# Minibinder mutations against a Tsi6 family immunity protein

A tyrosine sits on one of the target's helices, followed in the chain by a glutamate and an arginine, so that a broad aromatic ring lies beside both kinds of charge. The target is an immunity protein of the Tsi6 family from Weeksellaceae, possibly a single domain of it, and the binder is a helical miniprotein of 67 residues. All structures and outcomes here come from computation, and none from experiment.

Target sequence: MNYKEVTTQKEYKNLLNELSVESKNFADKYPQVSIYKSIYNQINDIKNAISNNIRLSENEIYERYSIGAIAIKNFDCDQEIFGRKLQDVFGGLFEYWDMPEK

Starting binder: MRRIREKAENIEFVIELLYAIDPEEGESLYEEYEEMKKNGVDREAIEKLLDKILDIYLKIHEEKVSQ

Predicted structure:
Amino acid sequence: MNYKEVTTQKEYKNLLNELSVESKNFADKYPQVSIYKSIYNQINDIKNAISNNIRLSENEIYERYSIGAIAIKNFDCDQEIFGRKLQDVFGGLFEYWDMPEK
Amino acid sequence: MRRIREKAENIEFVIELLYAIDPEEGESLYEEYEEMKKNGVDREAIEKLLDKILDIYLKIHEEKVSQ
């Protein structure tokens, strides 16, 4: 697997863009699997929060986004890159504003 | 980050997720986890508890966003 972990704000934003495309494609291909639409909506919500410089507290992140829990529940994150990306986006949001830009 | 991903798979991290949105339920599950540690918890028991906590968390989260 050629997945690279996220260490900068630029890499985090690229990961959000990747997940937005991937989750949209999954939601379109499997409309009966509701988690993909949920993931898509949450990824776009995170993108908007960052774009508008909204700094969420830890509690707000836990309350607003379930994608980390969805990843653990529904994917083998050691073998499925999509699931690992979801975990990294969720966990990375706690550190995003402390990450170097590049 | 690798450490954050590992925390998401860690039972203590998932209990913290639940505690953040429902402190009473989080405290109850933390006590259950501590009791399991005293009894020499095996891997299967930990994974079952993790699955239980995730189900509770996702249900509460869904109820909040669904109104």
């Amino acid at each position: 697997m050629n997945y690279k972990e996220v260490t900068t704000q630029k890499e985090y934003k690229n990961l959000l863009n990747e997940l937005s495309v991937e989750s949209k494609n999954f939601a379109d291909k499997y409309p009966q699997v509701s988690i993909y639409k949920s993931i898509y909506n949450q990824i776009n919500d995170i993108k908007n929060a960052i774009s508008n410089n909204i700094r969420l507290s830890e509690n707000e992140i836990y309350e607003r986004y379930s994608i980390g829990a969805i990843a653990i529940k529904n994917f083998d994150c050691d073998q499925e890159i999509f699931g690992r990306k979801l975990q990294d986006v969720f966990g990375g949001l706690f550190e995003y504003w402390d990450m170097p830009e590049k | 980050m690798r450490r954050i991903r590992e925390k998401a798979e860690n039972i203590e991290f998932v209990i913290e997720l639940l505690y953040a949105i429902d402190p009473e339920e989080g405290e109850s599950l933390y006590e259950e986890y501590e009791e399991m540690k005293k009894n020499g918890v095996d891997r299967e028991a930990i994974e079952k508890l993790l699955d239980k906590i995730l189900d509770i968390y996702l249900k509460i989260h869904e109820e909040k966003v669904s109104q």

Each candidate adds mutations to the parent sequence, meaning the best design so far, and is compared with it. Mutations always belong to the binder.

## The binder's first and third helices

The starting binder has no reliable placement on the target, so while it is the parent sequence, the residues being replaced have no contacts to describe.

Candidate 1 combines R2Q in helix 1 with D51S and D55N in helix 3. Predicted binding is weaker. Exchanging these charges for neutral polar groups leaves the binder without a defined position.

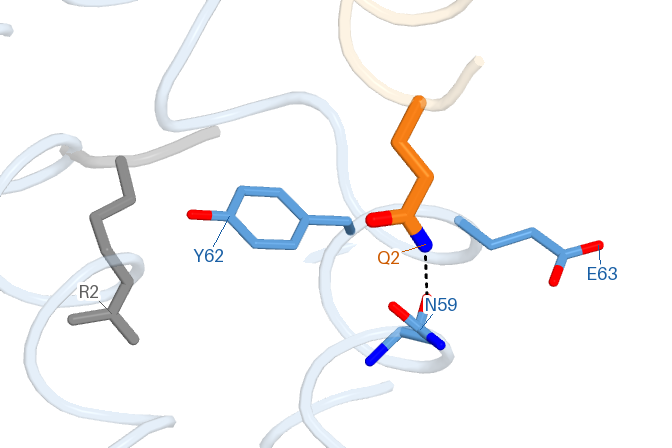
R2Q near target N59, Y62 and E63, with the old binder laid onto the new pose; in close-ups the old side chain is gray, the new one orange and the target's residues blue. Each close-up shows one of several predicted models, with close polar atoms joined by dashes; a bond that most other predictions lack is treated as absent in the text.

Candidate 2 makes R5E and L17A in helix 1 and H61F in helix 3. The result is weaker predicted binding. The pose remains uncertain, so the charge reversal, the shortened side chain and the new ring cannot be judged separately.

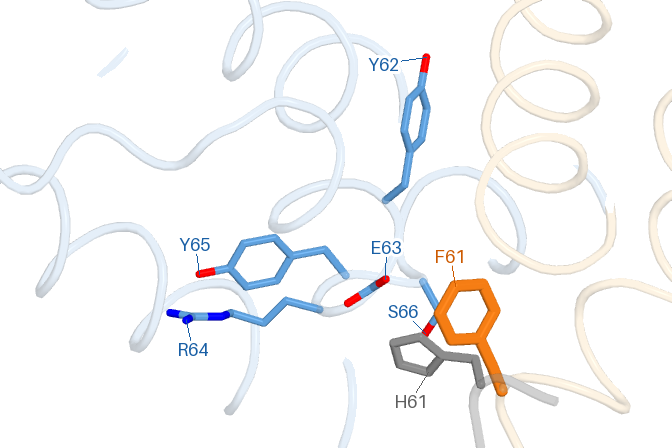
H61F with target Y62, E63, R64, Y65 and S66.

Candidate 3 pairs R5Q and L17W in helix 1 with L58R in helix 3. Binding is predicted to weaken. One leucine becomes bulkier and another charged, but no dependable model shows what either meets.

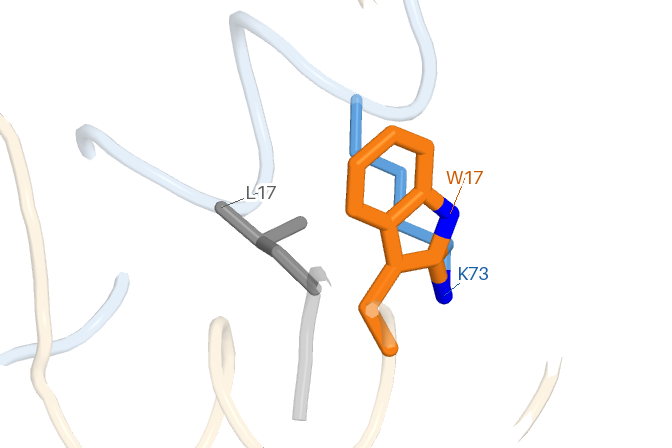
L17W and target K73, with the old binder laid onto the new pose.

Candidate 4 places L17K in helix 1, and L50W and H61L in helix 3. Predicted binding comes out weaker, and the binder again finds no settled place.

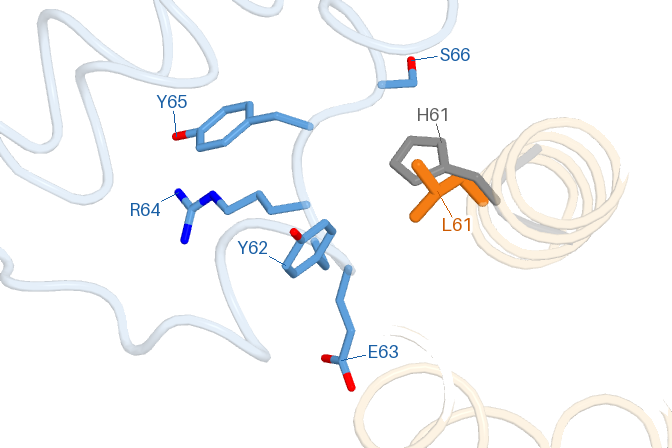
H61L beside target Y62, E63, R64, Y65 and S66.

Candidate 5 changes only helix 3, through L50I, D55F and Y57I. Predicted binding is essentially unchanged, and the parent sequence stays. Binder I57 grazes target A69, while I50 and F55 make no lasting contact. The added hydrophobic surface apparently finds little to cover.

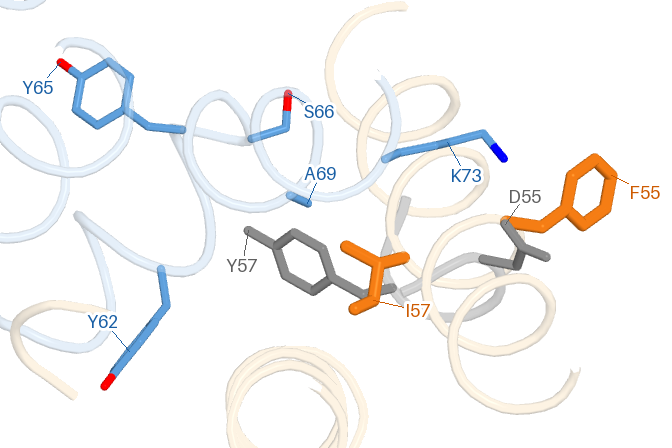
Y57I and D55F with target Y62, Y65, S66, A69 and K73.

Candidate 6 carries R2Q and I21V in helix 1 and L54M in helix 3. Although the two hydrophobic swaps are conservative, predicted binding is weaker. No trustworthy contacts emerge to explain it.

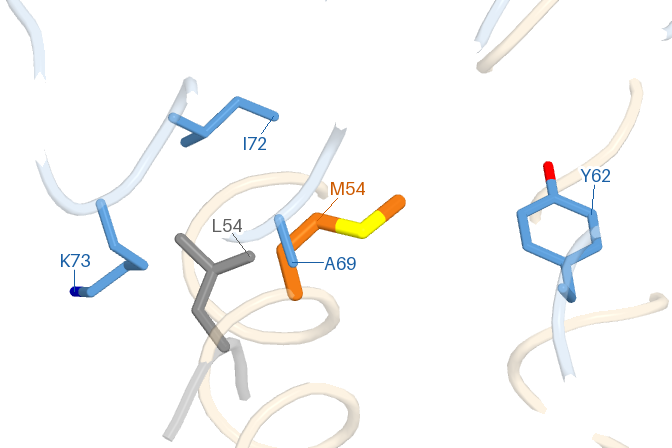
L54M with target Y62, A69, I72 and K73.

Candidate 7 introduces L17M in helix 1, with D55Y and L58V in helix 3. It too has weaker predicted binding, and its orientation is unresolved.

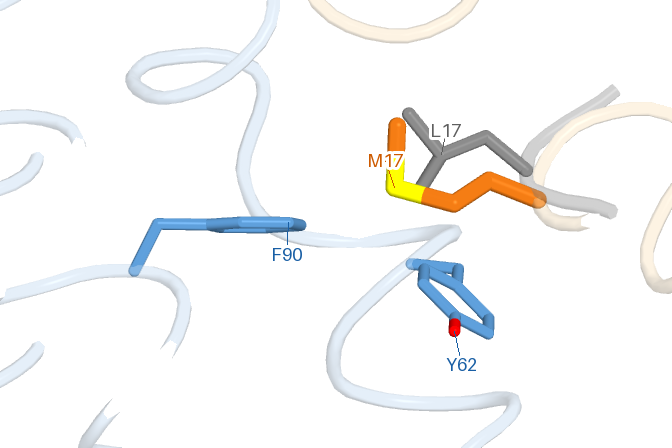
L17M near target Y62 and F90.

Candidate 8 combines M1I at the chain's tip, E16G in helix 1 and D55Y in helix 3. Predicted binding weakens. Glycine can loosen a helix, though without a firm pose that explanation is only a guess.

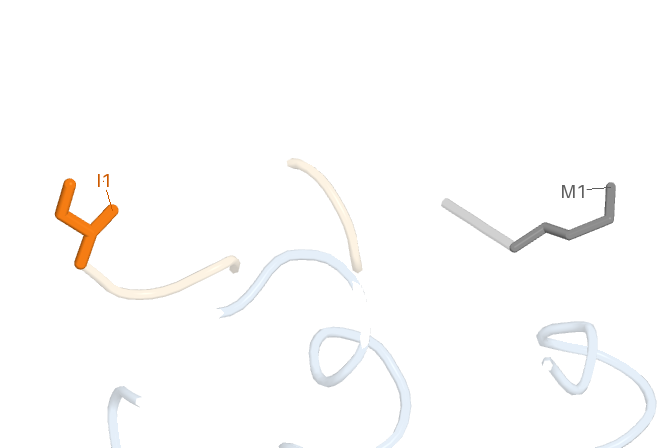
M1I, with the old binder laid onto the new pose and no target residue close enough to draw.

Candidate 9 makes R2S and R5A in helix 1 and L54Q in helix 3. The computed binding is weaker. Removing the arginines and making a hydrophobic position polar produces no clear docking mode, and the starting binder remains the parent sequence.

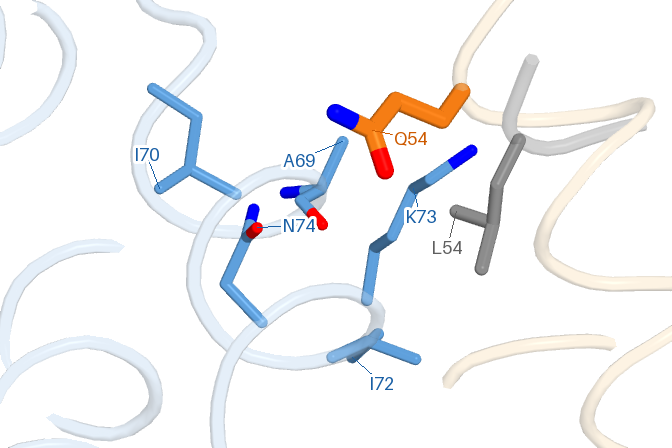
L54Q with target A69, I70, I72, K73 and N74.

## The surface around target Y62 and E63

Candidate 10 brings V14L and L17A to helix 1 and K64R to helix 3, all at positions with no established contacts. Predicted binding is much stronger, and this becomes the parent sequence. Binder L14 and A17 both rest against target Y62, and binder R64 lightly touches target E63.

A longer side chain at 14 and a shorter one a helical turn away plausibly form a surface that fits the tyrosine ring. L17A also appears in candidate 2, so it does not guarantee a gain, and the credit belongs to the combination.

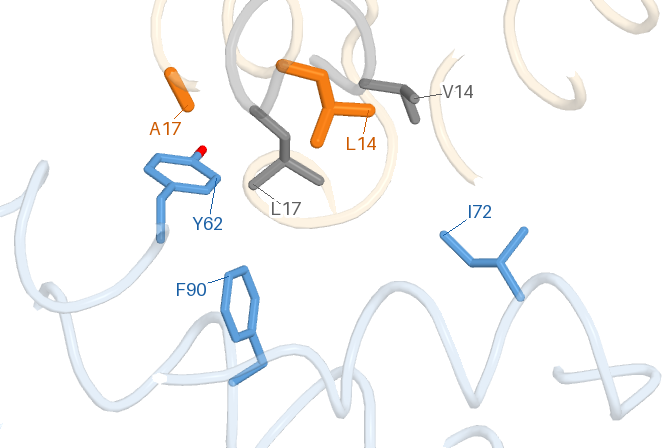
L17A and V14L with target Y62, I72 and F90.

Candidate 11 makes F13A, A20V and I21L along helix 1. In the parent sequence, binder F13 skims target Y62, A20 skims target N59, and I21 lies against target E63. Predicted binding strengthens, and all three mutations are carried forward.

Binder A13 now packs against target Y62, V20 and L21 both meet target E63, and binder L58 gains contact with target I70. Removing the phenyl ring may let the helix sit closer, while valine and leucine can cover the carbon stem of the glutamate.

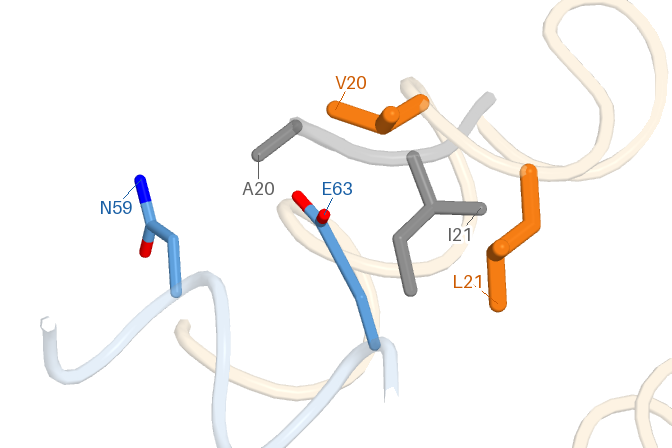
I21L and A20V beside target N59 and E63.

Candidate 12 has V20I in helix 1, with L58A and E62V in helix 3. Beforehand, binder V20 contacts target E63, L58 covers target A69, I70 and K73, and binder E62 just reaches target S34. Predicted binding is much weaker.

Binder I20 keeps its partner, and V62 only brushes target S34, S38 and I70. Binder A58 retains target A69 and I70 but falls short of K73. That lost packing is a plausible cause, though it is not tested alone.

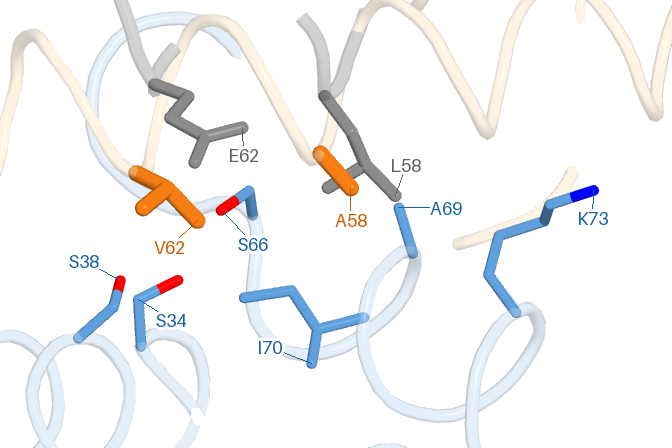
L58A and E62V with target S34, S38, S66, A69, I70 and K73.

## The N-terminal part of helix 1

Candidate 13 makes R5I, N10V and E16Y. Binder R5 forms a salt bridge with target D78 and lies against the like-charged target R84, while binder N10 and E16 graze target Y62 and N59 respectively. The set leaves predicted binding far weaker.

Binder I5 has no stable contact, and V10 and Y16 still only graze the same partners. The pose shifts, and binder K7 loses its salt bridge to target E58, its backbone hydrogen bond to target Y62 and its packing on target F90. The likely cost is that these polar anchors go with nothing to replace them.

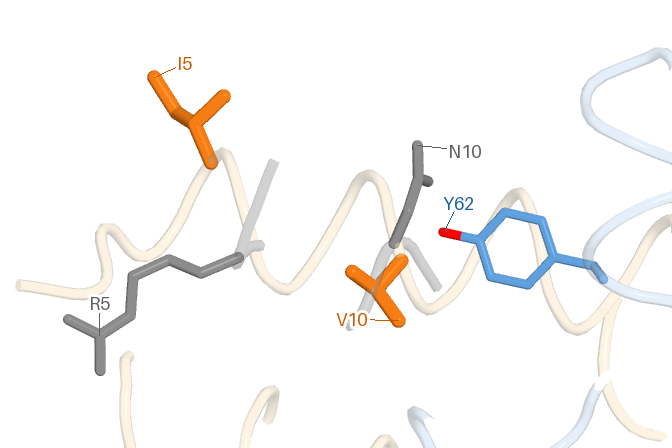
R5I and N10V with target Y62, the old binder laid onto the new pose.

Candidate 14 introduces I4L, K7V and A13I. Binder I4 lies on target G91 and G92, and A13 on target Y62. Binder K7 bonds to target E58 and Y62 and packs along target F90, G91 and F94. Predicted binding weakens greatly.

Binder L4 and V7 hold no steady contacts, and I13 scarcely reaches target Y62. As the binder moves, its A8 leaves target G68 and F90 and its E9 leaves target I72. Binder N10 and E16 pick up target I72 and Y62, but binder E6 comes near target D78, an acid beside an acid. Valine lacks the reach and charge of lysine, and isoleucine at 13 may hold the helix off the ring, as phenylalanine may have done.

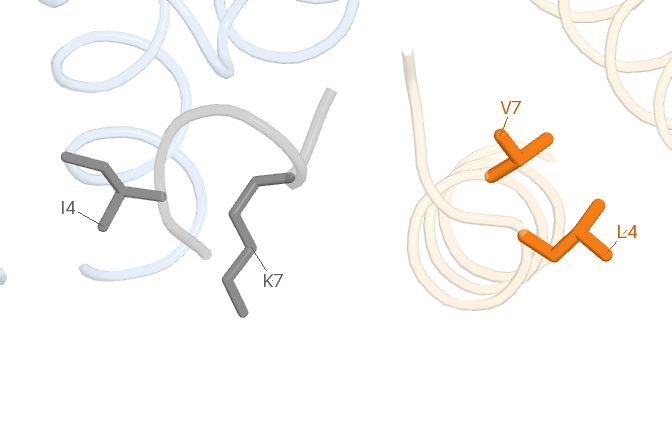
K7V and I4L, with the old binder laid onto the new pose and no target residue near enough to show.

Candidate 15 combines I4N, R5E and K7W, replacing the binder residues that contact the target's glycine pair, its D78 and R84, and its E58, Y62 and nearby phenylalanines. Here predicted binding is far weaker.

Binder N4 hydrogen-bonds to target Q87, and W7 packs against target Y62, G68, I72 and F90, but binder E5 has no steady partner. In the shifted pose, binder R2 meets target G91, and binder R3 pairs with target E5 while approaching target R84. Binder A8 and E9 again lose their packing. The new contacts apparently cannot make up for those surrendered.

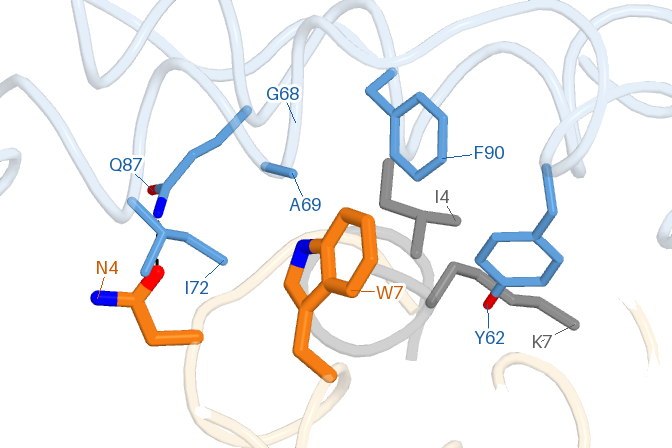
K7W and I4N with target Y62, G68, A69, I72, Q87 and F90, the old binder laid onto the new pose.

## The target stretch from Y62 to D78

Candidate 16 places E16P in helix 1 and L58F and H61F in helix 3. Binder E16 grazes target N59, and L58 covers target A69, I70 and K73. Binder H61 hydrogen-bonds to the backbone of target E63 and packs on target R64 and S66. Predicted binding is stronger, giving a new parent sequence.

Binder P16 meets target Y62, F58 keeps the leucine's partners, and F61 spreads across target E63, R64, Y65 and S66. The pose shifts: binder N10 gains target I72, binder E6 approaches target D76 and D78, and binder K7 loses its links to target E58, Y62 and F90. Broader nonpolar packing probably outweighs the lost bonds, so the lysine's contacts seem to matter only in the earlier arrangement. Proline usually strains a helix, and its own contribution is not isolated.

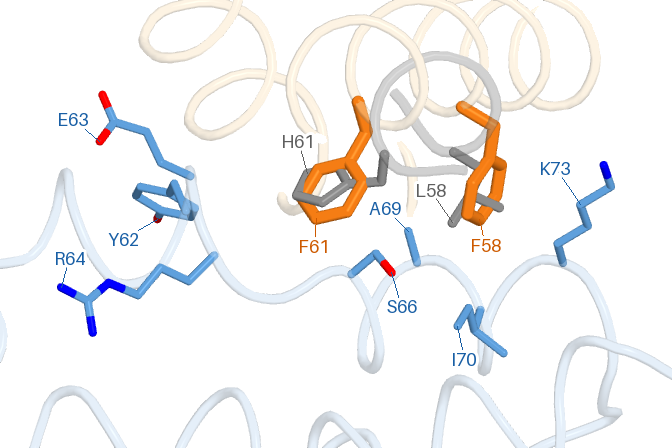
H61F and L58F with target Y62, E63, R64, S66, A69, I70 and K73.

Candidate 17 makes E6R in helix 1, D42R in a loop and V65Q in helix 3. Binder E6 sits near the acidic target D76 and D78, while binder D42 and V65 have no regular partners. With these mutations predicted binding grows stronger, and they enter the parent sequence.

Binder R6 forms a salt bridge with target D78, turning a likely repulsion into attraction. Binder Q65 hydrogen-bonds to the backbone of target E63, and binder R42 stays out of steady contact. Either new bond could account for the gain.

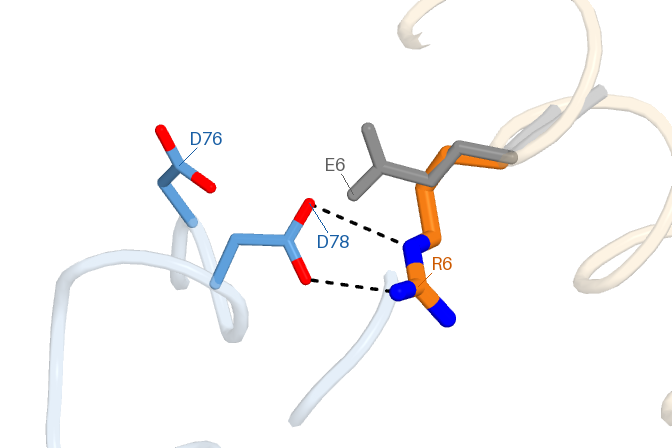
E6R with target D76 and D78.

Candidate 18 carries R6K in helix 1, with L54Y and F58Y in helix 3. Binder R6 pairs with target D78, L54 packs on target I72 and K73, and F58 on target A69, I70 and K73. Predicted binding is much weaker, and the pose is no longer reliable.

Lysine preserves the charge, so suspicion falls more on the tyrosines, which add bulk and hydroxyl groups to a largely nonpolar contact. No structure confirms that inference.

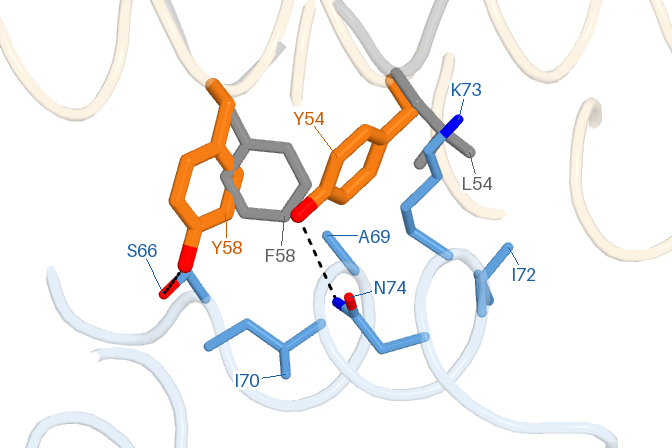
L54Y and F58Y with target S66, A69, I70, I72, K73 and N74.

## What the target wants from a binder

Candidate 17 is the best design overall, with a confidently modelled interface and far stronger predicted binding than the start. It accumulates the mutations of candidates 10, 11, 16 and 17.

Final binder: MRRIRRKAENIEALIPALYVLDPEEGESLYEEYEEMKKNGVRREAIEKLLDKILDIYFKIFEERQSQ

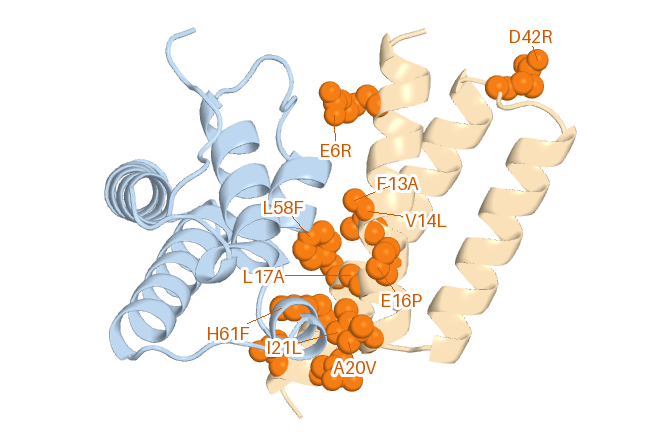
The final complex, with the target pale blue, the binder pale orange and side chains that differ from the start as orange spheres.

The predictions favor compact nonpolar side chains against target Y62, supplied by binder P16, A17 and V20, with V20 and L21 also covering target E63. They favor larger hydrophobic residues over target A69, I70, I72 and K73, where binder L14, L50, L54 and F58 pack, helped by N10 and Y57. A phenyl ring at binder position 61 suits the target stretch from E63 to S66.

Around this core, the predictions favor positive charge facing the target's acids. Binder R6 pairs with target D78 and binder R64 with target E63, whose backbone also bonds to binder Q65.

Since every mutation is tried in company, the cautions are tentative. The models argue against bulk at binder positions 13 and 17, an acid at 6, small or polar replacements at 58, and replacing the leucine at 54. They also disfavor giving up a salt bridge unless the rest of the interface gains enough packing in return.